Fitting an antibody to a bacterial dehydratase

A glutamate on a strand of bacterial 4a-hydroxytetrahydrobiopterin dehydratase lies within reach of both chains of the antibody Fv studied here. Nearby, a target helix offers leucine, methionine and arginine side chains. Nothing here is measured: the structures are predicted, and each substitution's effect is inferred from how the model scores the interface.

Target sequence: MATPDKDALRSFLMSDSVWELDAQDNTLVRTFVFRTYKEGVTFANKVTEIAEEQNHHPQIIIDWGSVTIKTTTHDEGNTITDKDVQIAQAIDAL

Starting antibody: VH: QVQLVQSGAEVKKPGSSVKVSCKASGGTFNNNIIIWVRQAPGQGLEWMGRILPVNGNTNYAQKFQGRVTITADKSTTTAYMELSSLRSEDTAVYYCARGDQGRPPSTAYDWGQGTLVTVSS VL: DIQMTQSPSTLSASVGDRVTITCRASQSILGLVAWYQQKPGKAPKLLIYKDKTLQSGVPSRFSGSGSGTEFTLTISSLQPDDFATYYCQQSLFTPSTFGQGTKLEIK

Numbering runs sequentially along each chain, without an antibody scheme. Antibody residues are marked heavy or light, and all others belong to the target. Each mutant is compared with the parent sequence, the best design so far.

Problem. What does changing light leucine 30 to phenylalanine, in CDR-L1, do?

Solution. It is predicted to be neutral and is not kept. Leucine rests against Lys6, Leu9 and Arg10, with a backbone hydrogen bond to Arg10. The ring adds Thr3, Pro4 and Leu13 but gives up Lys6 and that bond, so gains and losses may cancel.

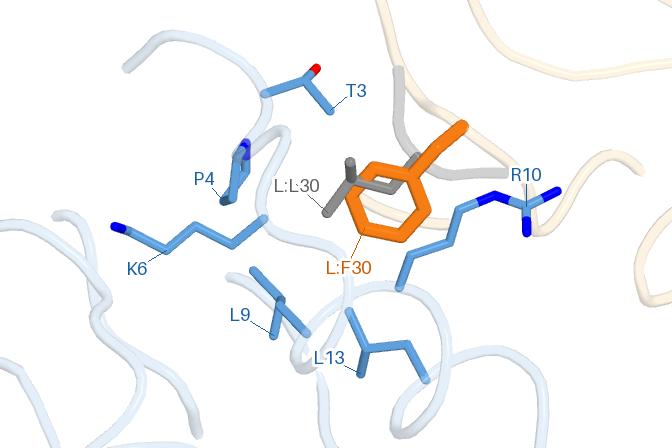
Light leucine 30 (gray) to phenylalanine (orange), with target Thr3, Pro4, Lys6, Leu9, Arg10 and Leu13 in blue. Dashes in these pictures mark polar contacts in a single prediction; a bond that most other predictions lack is treated as absent in the text.

Problem. How does light phenylalanine 93 to aspartate, in CDR-L3, fare?

Solution. It ranks far worse. The ring lies against Leu21 and Ala23, whereas the mutant cannot be placed reliably. A small, charged side chain probably suits this nonpolar patch poorly.

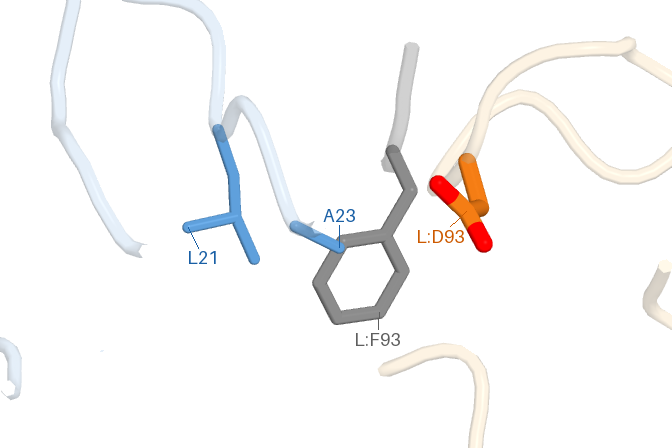
Light phenylalanine 93 to aspartate, beside Leu21 and Ala23.

Problem. What about light serine 96 to arginine, also in CDR-L3?

Solution. This is predicted to weaken binding. Serine makes no lasting contact, while arginine forms a salt bridge with Glu20, which also gains a hydrogen bond from heavy Ser106. However, light Thr94 loses its hydrogen bond to Glu20 and its backbone pairing with Leu21 and Ala23. That pairing seems worth more than the new bridge.

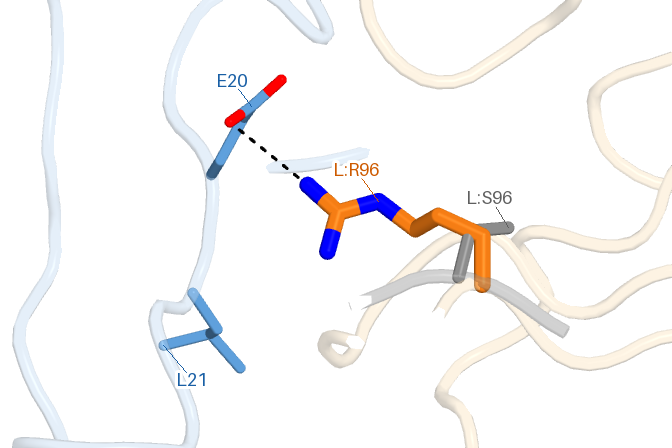
Light serine 96 to arginine, with Glu20 and Leu21.

Problem. In CDR-H2, what follows from heavy leucine 52 to proline?

Solution. The mutant is inferior by the score. Leucine leans on Thr31, but proline finds no stable partner. Contacts shift elsewhere: heavy Val54 picks up Gly65 and heavy Gln101 picks up Val33, while light Leu32 leaves Met14. Proline may lack the reach to cover the strand.

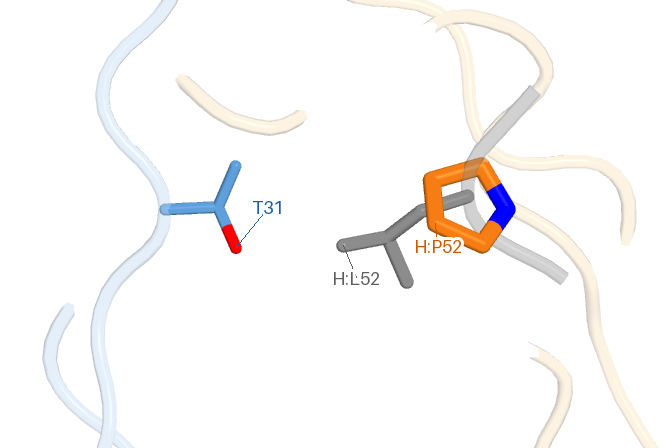
Heavy leucine 52 to proline, near Thr31.

Problem. How does heavy serine 106 to leucine, in CDR-H3, compare?

Solution. Predicted binding is essentially unchanged, so the parent sequence stays. Both side chains only graze Glu20, and a new contact between light Leu92 and Leu13 brings no evident benefit.

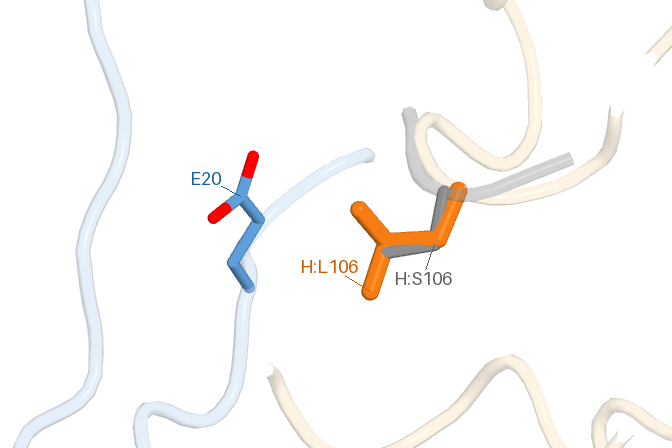
Heavy serine 106 to leucine, near Glu20.

Problem. What is the effect of light aspartate 51 to glutamate, in CDR-L2?

Solution. It is predicted to strengthen binding and enters the parent sequence. The salt bridge to Arg10 survives, though contact with Met14 goes. Light Leu92 now pairs its backbone with that of Leu21, light Thr94 meets Asp22, and light Leu30 leaves Lys6. Heavy Ser106 replaces light Thr94 in hydrogen bonding to Glu20. The longer acid may hold Arg10 while letting CDR-L3 settle along the strand.

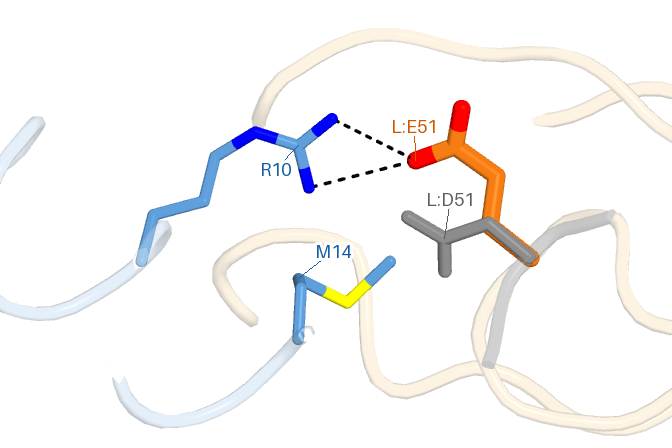
Light aspartate 51 to glutamate, with Arg10 and Met14.

Problem. With light Glu51 in place, how does heavy leucine 52 to proline do?

Solution. Again it ranks worse. The Thr31 contact disappears and light Thr94 leaves Asp22, although heavy Gln101 reaches Val33. Losing Thr31 in both backgrounds suggests that this packing matters, though proline could also strain the loop.

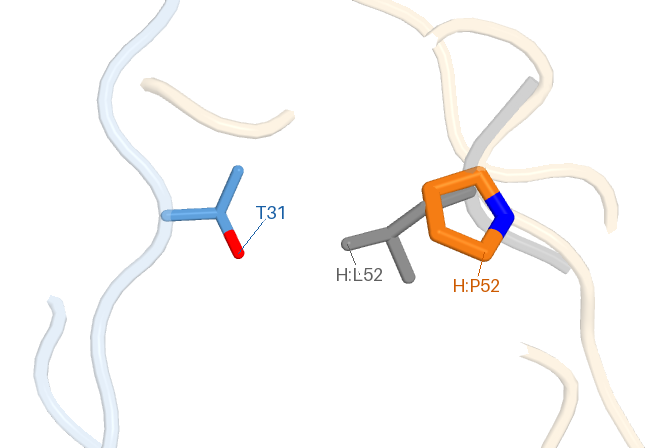
Heavy leucine 52 to proline, shown with Thr31.

Problem. What comes of heavy arginine 103 to glycine, in CDR-H3?

Solution. The substitution is predicted to be deleterious. Either residue merely brushes Val18, so direct contacts do not explain this. Light Leu30 regains Lys6, but heavy Ser106 loses its hydrogen bond to Glu20, perhaps because glycine loosens the loop.

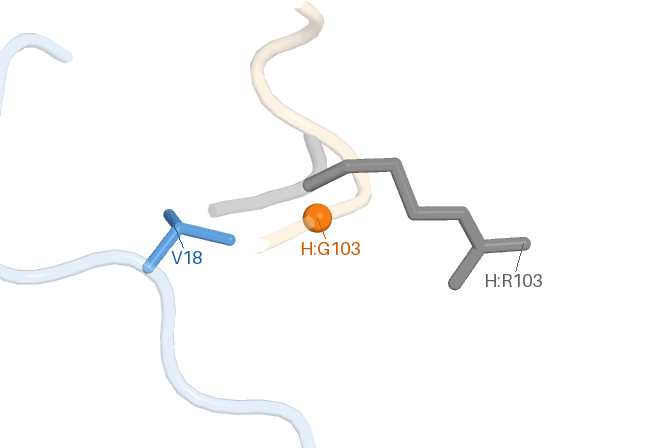
Heavy arginine 103 to glycine, near Val18.

Problem. How does light leucine 30 to phenylalanine fare in the present parent sequence?

Solution. Here it is predicted to boost binding, and it is carried forward. The ring keeps Leu9 and Arg10 and adds Thr3, Leu13 and Met14, at the cost of the backbone hydrogen bond to Arg10. Light Leu32 also gains Leu13. Only light Glu51 distinguishes this mutant from the earlier neutral one, so that substitution may free the ring to cover more of the helix.

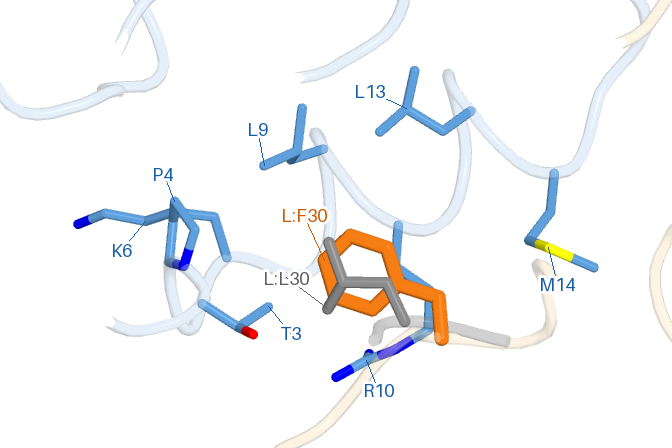
Light leucine 30 to phenylalanine, among Thr3, Leu9, Arg10, Leu13 and Met14.

Problem. What does heavy proline 105 to threonine do in CDR-H3?

Solution. It is predicted to diminish binding greatly. Proline sits against Val18 and Glu20, while threonine hydrogen bonds to Glu20 through both backbone and side chain. Heavy Gln101 loses Thr31, light Phe30 loses Met14 and light Leu32 loses Leu13. The polar bonds apparently cannot replace proline's packing and rigidity.

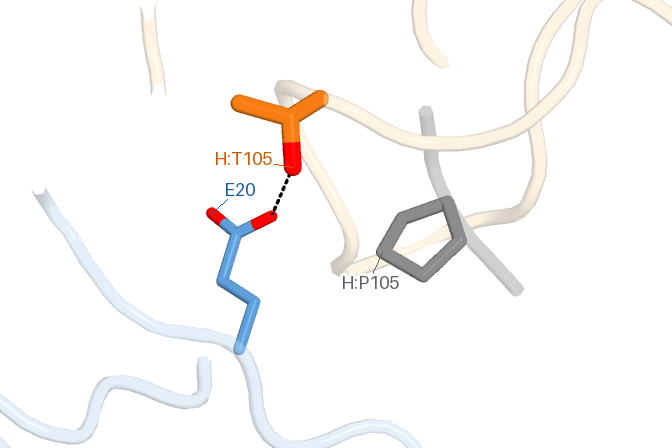
Heavy proline 105 to threonine beside Glu20, with the old antibody overlaid on the new pose.

Problem. How does light phenylalanine 93 to aspartate rank alongside light Phe30 and light Glu51?

Solution. It is far inferior by the score. The ring at light 93 now spans Met1, Thr3, Leu21 and Ala23, and without it the model again finds no trustworthy arrangement. It looks like a hydrophobic anchor.

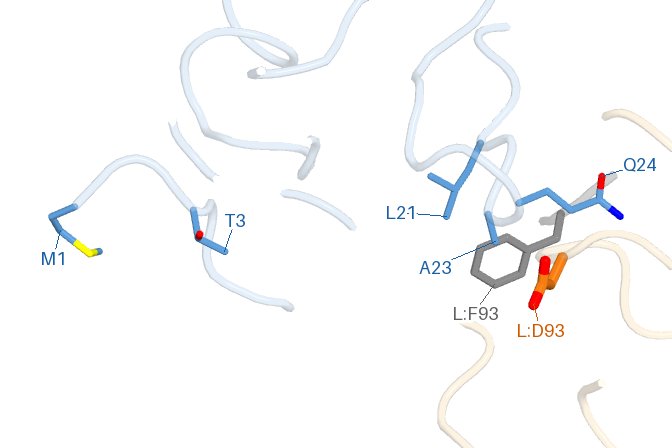
Light phenylalanine 93 to aspartate, with Met1, Thr3, Leu21, Ala23 and Gln24.

Problem. In CDR-L2, what results from light lysine 50 to leucine?

Solution. Much weaker binding is predicted. Lysine lies along Met14 and hydrogen bonds to the backbone of Met14 and Ser15, at the helix's end. Leucine touches only Ser17, while light Leu32 loses Met14 and light Thr94 loses Asp22. The backbone carbonyls here probably need a donor, which leucine's side chain lacks.

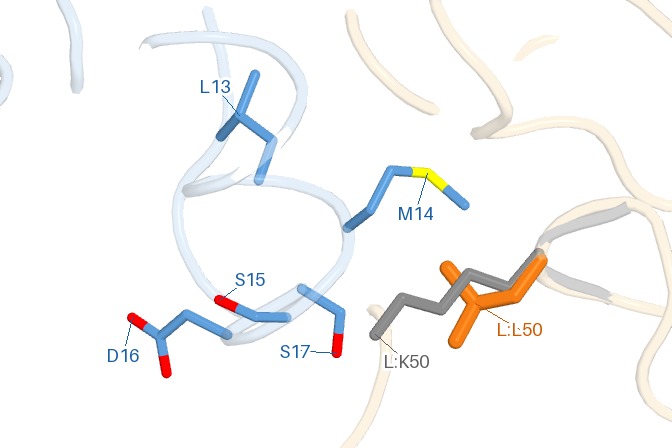
Light lysine 50 to leucine, beside Leu13 through Ser17.

Problem. What about heavy proline 105 to arginine?

Solution. This mutant ranks far worse. Arginine touches Glu20 without forming a salt bridge, and Val18 is lost. Heavy Ser106 releases Glu20, light Leu32 leaves Leu13, and light Lys50 trades its Met14 packing for a salt bridge with Asp16. As with threonine, the result suggests that proline's compact shape matters.

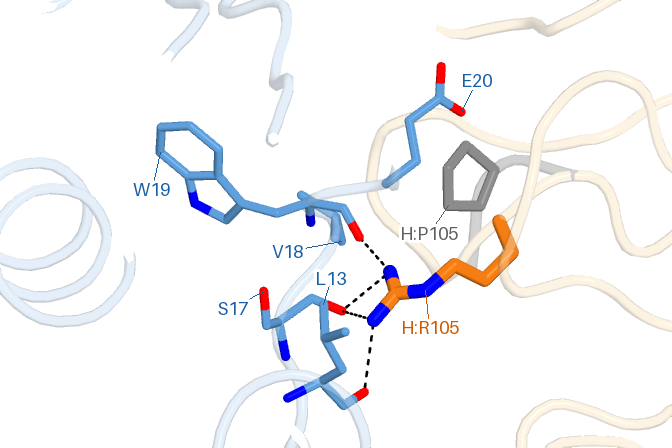
Heavy proline 105 to arginine, with Leu13, Ser17, Val18, Trp19 and Glu20.

Problem. How does light threonine 94 to isoleucine, in CDR-L3, compare?

Solution. It is predicted to be beneficial and joins the parent sequence. Isoleucine drops Asp22 but retains the Glu20 packing and the backbone pairing with Leu21 and Ala23, while heavy Ser106 adds a backbone hydrogen bond to Glu20. Threonine's hydroxyl no longer bonds to Glu20 in this background, so a larger nonpolar residue with the same branching may fit at little cost.

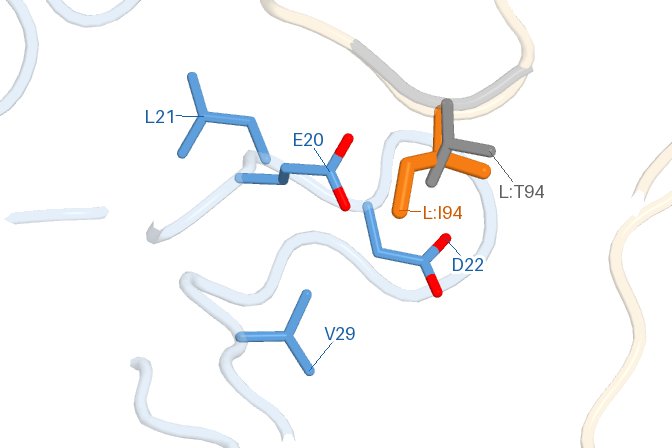
Light threonine 94 to isoleucine, with Glu20, Leu21, Asp22 and Val29.

Problem. Next door, what does light proline 95 to asparagine do?

Solution. It ranks about level and is not adopted. Proline's contact with Gln24 goes, as do the backbone hydrogen bonds from heavy Tyr60 to Gln24 and heavy Ser106 to Glu20. In apparent compensation, light Leu92 meets Thr3, light Ile94 packs against Leu21, and light Gln27 moves its hydrogen bond from the backbone of Met1 to that of Thr3.

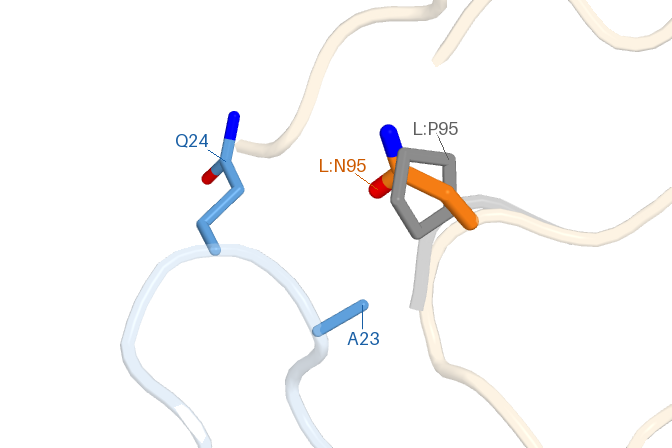
Light proline 95 to asparagine, near Ala23 and Gln24.

The best design combines light aspartate 51 to glutamate, light leucine 30 to phenylalanine and light threonine 94 to isoleucine. It ranks far better than the start, and its interface is predicted with confidence.

Final antibody: VH: QVQLVQSGAEVKKPGSSVKVSCKASGGTFNNNIIIWVRQAPGQGLEWMGRILPVNGNTNYAQKFQGRVTITADKSTTTAYMELSSLRSEDTAVYYCARGDQGRPPSTAYDWGQGTLVTVSS VL: DIQMTQSPSTLSASVGDRVTITCRASQSIFGLVAWYQQKPGKAPKLLIYKEKTLQSGVPSRFSGSGSGTEFTLTISSLQPDDFATYYCQQSLFIPSTFGQGTKLEIK

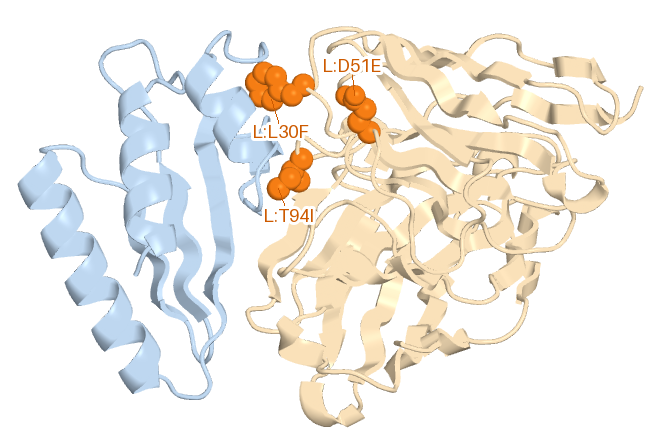
The final complex, with the target pale blue, the antibody pale orange and the substituted side chains as orange spheres.

Against this target, the predictions favor hydrophobic cover combined with backbone hydrogen bonds. Phenylalanine suits light 93, over Leu21 and the target's amino terminus, and light 30, over the helix. The latter helps only once light 51 is glutamate, although that acid is not itself among the final contacts. Light 92 and 94 should keep their backbone pairing along Leu21 to Ala23, with isoleucine preferred at light 94, and light 50 wants a donor such as lysine at the helix's end.

On the heavy chain, the favored design keeps leucine at 52 against Thr31, arginine at 103 and proline at 105, with heavy Arg50 and heavy Ser106 engaging Glu20. The predictions argue against an acid at light 93, leucine at light 50, proline at heavy 52 and glycine at heavy 103, and against new bonds to Glu20 that cost backbone pairing or packing elsewhere.